Side-chain edits in a minibinder against a CinA domain

The target was a CinA C-terminal domain-containing protein from Actinomycetes.

Target sequence: MADLAHGRLVDAGRTVAVAESLTGGLVSVVLTAAPGTNATFRGGLVVYATDLKHTAAGVPQADIERHGPVHPVVAERLAAGVRERLSADYGIGVTGVAGPGEQARHPVGEVFVSIGSEAGTSVTRHQFEGSRDDIRLAAAIAALSDLVRALDTSPTTST

Starting binder sequence: GPLYDFDTMEPYKLSEQEAKALAEITAKMDGLNEVKPVSLKGMQIGYSKDEKKYFVYIEYSNGTEIFLSLTPKAFKKFIEAVKKLVKEKNQ

Nothing was measured in a lab, so every structure and outcome here is a computed prediction.

The first edit to the binder, A74->P, seemed to diminish predicted affinity. A74, in the binder's second helix, had rested against target A119, and with proline there the binder could not be placed reliably. Proline restricts the backbone and lacks an amide hydrogen, so it may have distorted this region. The starting sequence remained the working design.

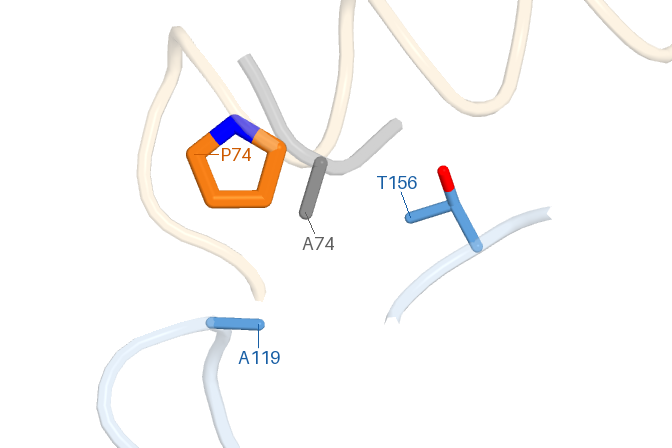
A74->P is shown near target A119 and T156, with the old side chain gray, the new one orange and target residues blue. The close-ups each come from a single predicted structure, whose polar contacts are dashed; a bond that most other predictions lack is treated as absent in the text.

The computed binding call for L68->Y with L70->S was a loss. Both leucines lay in the binder's third strand, L68 against target S122 and L70 just grazing target A119 and G120. The variant had no dependable bound arrangement and was dropped. Either the bulky ring or the loss of a hydrophobic side chain could have unsettled the strand.

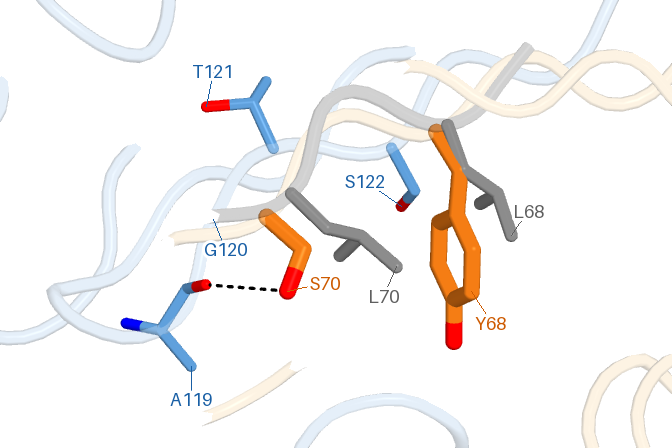
L68->Y and L70->S are shown with target A119, G120, T121 and S122.

For the F67->Y variant, predicted affinity improved. Both residues, at this third-strand position, lay against target P72 and V123 and formed a backbone hydrogen bond with the latter. The contacts therefore did not explain why the added hydroxyl helped. This became the working design.

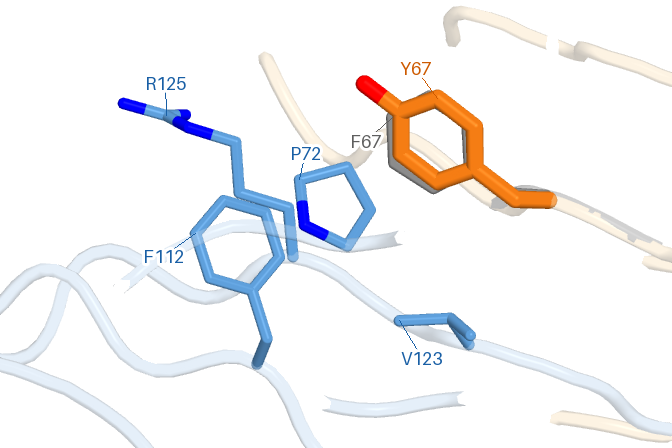
F67->Y is shown among target P72, F112, V123 and R125.

When S69->Y and A74->S were applied, modelled binding stayed about the same. Binder Y69 kept the strand's backbone bond to target T121 and added packing against target E76, T121 and V123, while binder S74 hydrogen-bonded to the backbone of target A119. However, binder T71 lost its backbone bond to that alanine, and binder L3 shifted from target V73 to target H71 and F112. Gains and losses may have cancelled, and neither edit was kept.

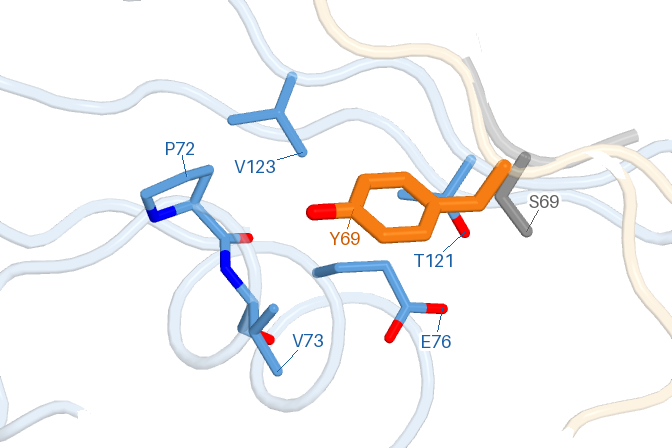
S69->Y is shown with target P72, V73, E76, T121 and V123.

Built into the working design, G63->A loosened predicted binding and was set aside. Glycine and alanine alike only brushed target R125, so the contacts offered no explanation. Possibly this end of the binder's third strand needed a backbone shape that glycine adopts more easily.

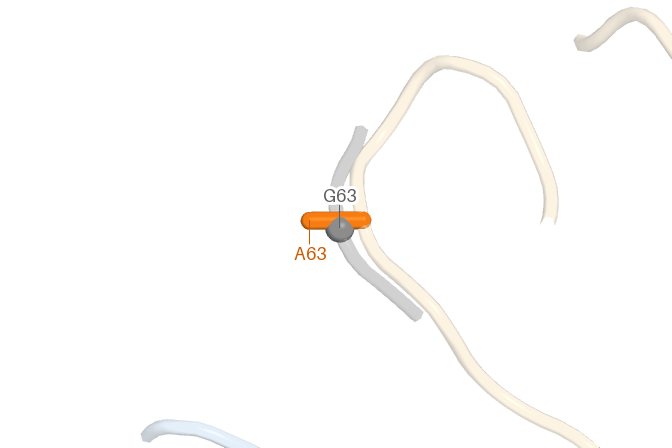
G63->A is shown with no target residue close enough to draw.

The design with I66->L and L68->T was predicted to be a far weaker binder than the working design. Binder I66 had lightly touched target V123 and T124, and binder L68 had leaned on target S122. No convincing complex emerged after the edits, and both were discarded. Shorter, more polar threonine may have removed useful packing, though this design could not separate the two effects.

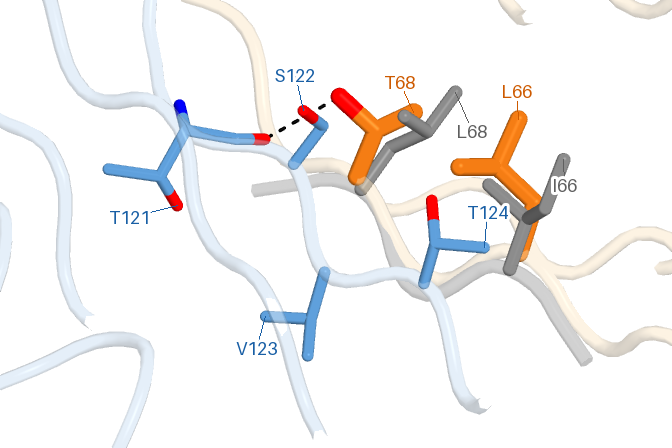
I66->L and L68->T are shown along target T121, S122, V123 and T124.

The pair T71->S and A74->E appeared to lower computed affinity and was not kept. Binder T71, in the loop before the second helix, had bonded through its backbone to target A119, the residue that binder A74 also met. The variant's position on the target was uncertain. A longer, negative side chain may have suited the target loop carrying E118 poorly, but the serine could also have contributed.

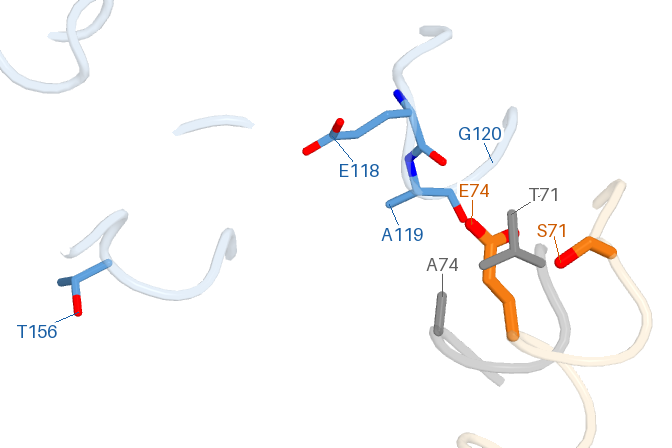
T71->S and A74->E are shown near target E118, A119, G120 and T156.

For Y4->I with D30->H, the binding prediction was a gain. D30, in the binder's first helix, had hydrogen-bonded to target T124 and R149 but sat close to the like charge of target D146. Histidine made only glancing contact with these residues and target S122, so relief from repulsion may have outweighed the lost bonds. In the binder's opening loop, Y4 had skimmed target V73, E76 and V123, whereas I4 reached only the first. Binder L3 also moved from target V73 to target H71 and F112, and binder Y67 lost its packing against target V123. Neither edit could be credited alone, and both entered the working design.

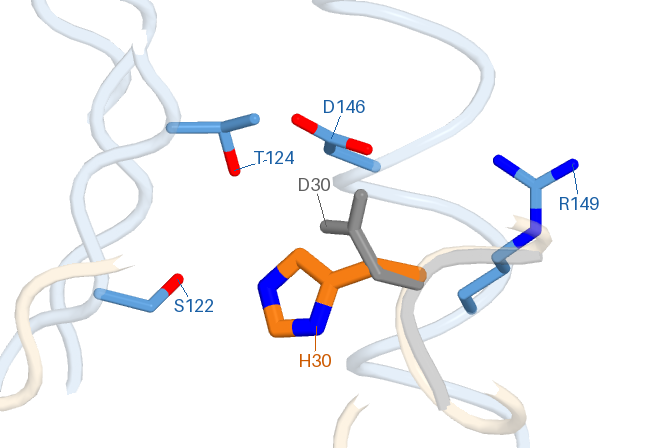
D30->H is shown with target S122, T124, D146 and R149.

With L3->Y and Y67->F together, predicted affinity declined. Binder L3 had made a backbone hydrogen bond to target H71 and nestled against target H71, P72 and F112, but tyrosine merely grazed target V73. Binder F67 regained packing against target V123. The lost loop contacts were conspicuous, yet either edit could have caused the decline, and neither was kept.

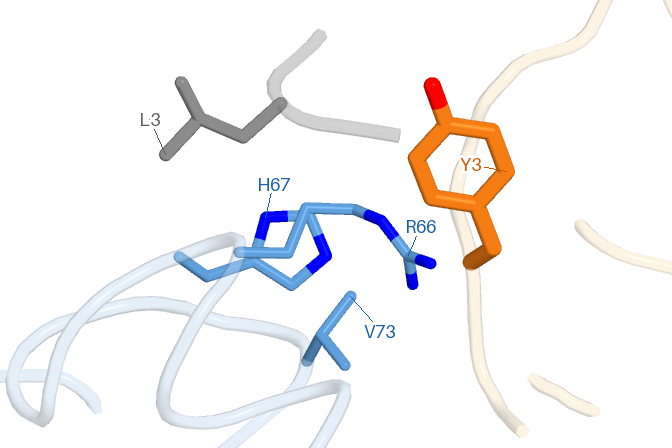
L3->Y is shown near target R66, H67 and V73, with the old binder laid onto the new pose.

When E51->D and I66->Y were applied, the modelled hold on the target weakened greatly. E51, in a binder loop, had formed a salt bridge with target R77, and binder I66 had lain at the edge of target V123 and T124. The variant yielded no trustworthy complex and was dropped. Aspartate may have been too short for the bridge, or tyrosine too large for its place in the strand.

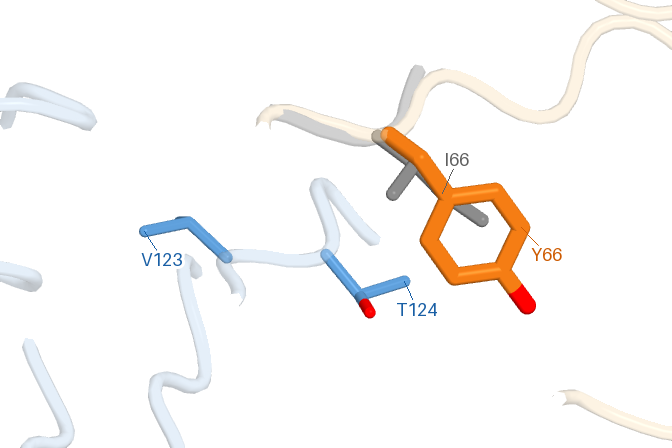
I66->Y is shown beside target V123 and T124.

Introduced alone into the working design, Y67->F sharply loosened predicted binding, so tyrosine stayed. Phenylalanine kept the contact with target P72 and the backbone bond to target V123, and even added packing on that valine, leaving the loss unexplained. Since this edit was so costly by itself, the earlier decline could not be pinned on L3->Y.

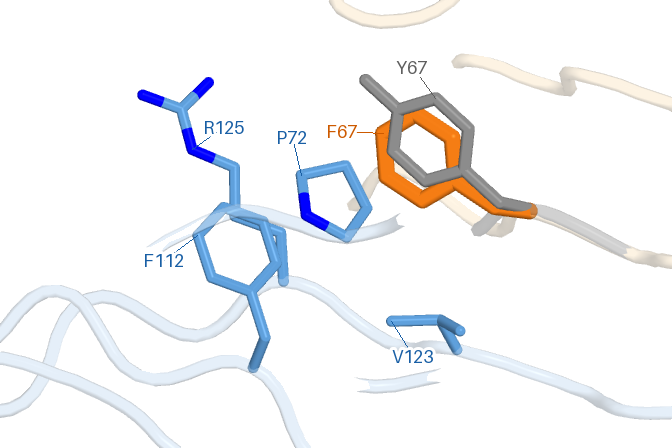
Y67->F is shown among target P72, F112, V123 and R125.

The A74->L variant was predicted to bind far more weakly than the working design and was rejected. Leucine still met target A119, but binder T71 lost its backbone bond to that residue. The larger side chain probably held the two backbones apart. That bond had also vanished in the serine-bearing design with no net cost, so its loss may not have been the whole cause.

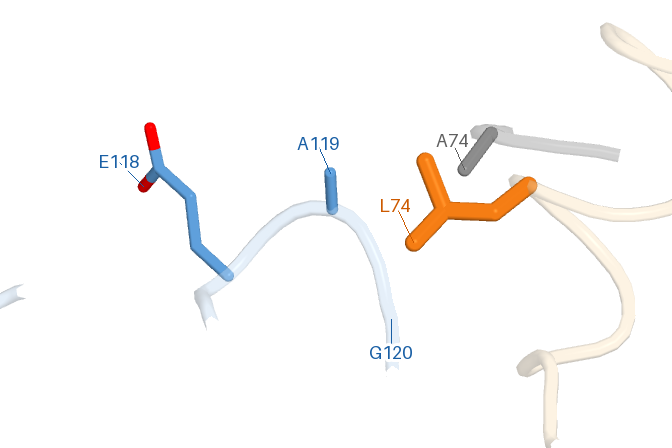
A74->L is shown against target E118, A119 and G120.

K28->Q seemed to leave predicted affinity intact. K28, in the binder's first helix, had no lasting contact with the target, and glutamine only just reached target R149. The position was probably too peripheral for its charge to matter, and the working design kept lysine.

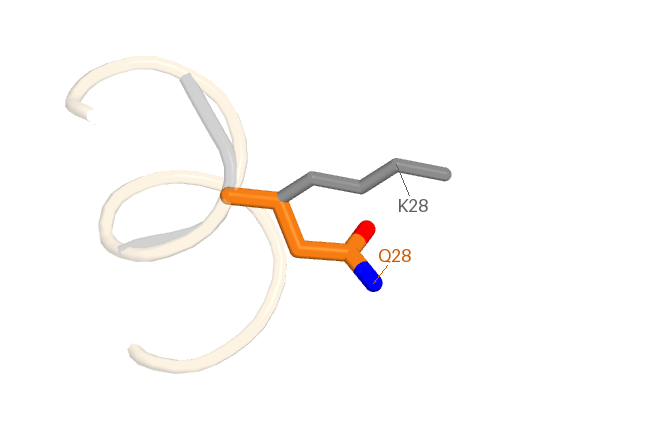
K28->Q is shown with no target residue near enough to appear.

The computed call for I66->L alone was a loss, and it was not carried forward. Leucine settled against target T124, which isoleucine had only skimmed, and binder K53 gained a salt bridge with target E76. These added contacts did not account for the result. Isoleucine branches close to the backbone and favors strands, so it may have supported the binder's own shape better.

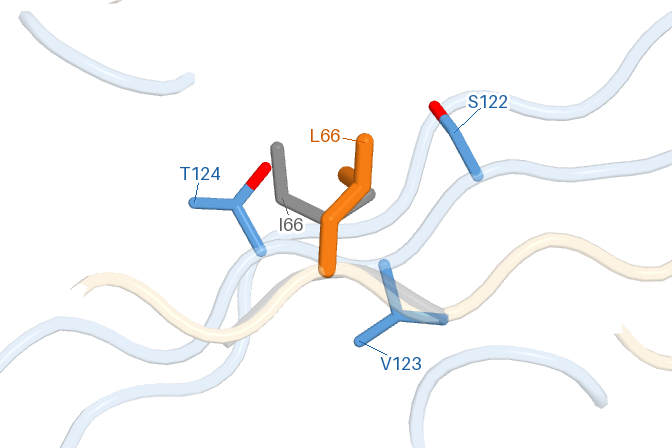
I66->L is shown with target S122, V123 and T124.

For the E65->L variant, predicted affinity fell steeply. E65, in the binder's third strand, had engaged target R125 through a backbone hydrogen bond, packing and a salt bridge. Leucine preserved the first two but could not pair with the charge, and extra packing by binder I66 and Y67 did not compensate. The salt bridge was probably the important loss, and glutamate stayed.

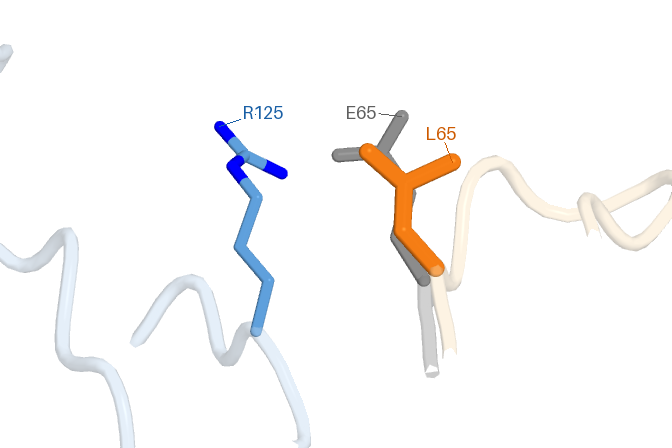
E65->L is shown next to target R125.

When F55->K and Y67->F were applied, modelled binding strengthened greatly. F55, in the binder's second strand, had made no consistent target contact, whereas lysine formed a salt bridge with target E76 despite lying near positive target R77. Target E76 also gained a hydrogen bond from binder S69, although it now lay close to negative binder E51. Binder F67 again added packing against target V123. Because Y67->F alone had done much harm in the same working design, the gain pointed to F55->K, plausibly through its new charge pair. Both edits were kept.

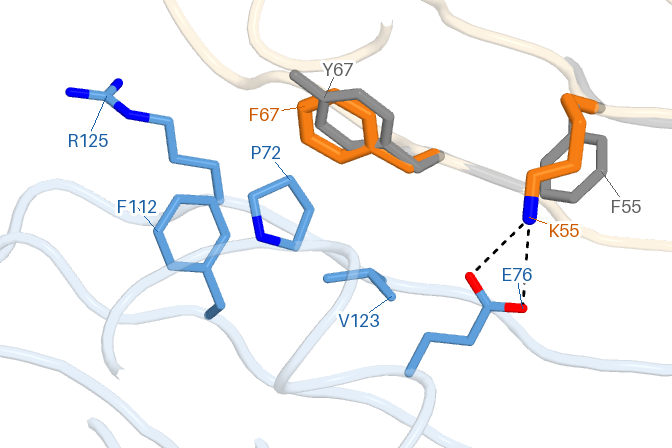
F55->K and Y67->F are shown with target P72, E76, F112, V123 and R125.

That design was the best overall, with a confidently modelled interface and far better predicted binding than the start. It differed from the start by Y4->I, D30->H and F55->K, binder position 67 having returned to phenylalanine.

Final binder sequence: GPLIDFDTMEPYKLSEQEAKALAEITAKMHGLNEVKPVSLKGMQIGYSKDEKKYKVYIEYSNGTEIFLSLTPKAFKKFIEAVKKLVKEKNQ

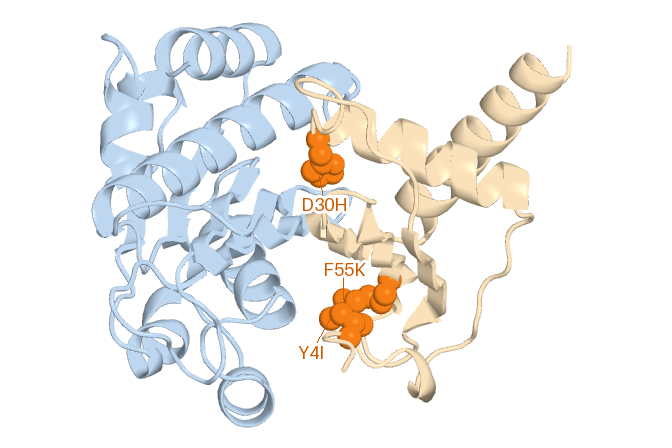
The whole final complex is shown with the target pale blue, the binder pale orange and the side chains that differ from the start as orange spheres.

The predictions favored a binder that paired a strand with the target's own, using backbone bonds from binder positions 65, 67, 69 and 71 to target R125, V123, T121 and A119, respectively. Around that strand they favored complementary charges, most clearly binder E65 facing target R125 and binder K55 facing target E76. Binder E51 and E34 bridged to target R77 and R149, though neither was tested alone. Replacing the acid near target D146 also looked helpful, but only a paired edit supported that.

For packing, the favored design placed binder L3 against target H71, P72 and F112, binder M29 against target T153, and binder L68 against target S122. An aromatic ring at binder position 67 covered target P72, with tyrosine preferred in direct comparisons but never tried alongside K55. Within the binder, the predictions favored keeping G63, I66 and a small residue at 74, and avoiding proline or bulk at 74 and loss of the negative charge at 65. Added contacts alone were no assurance of better predicted binding.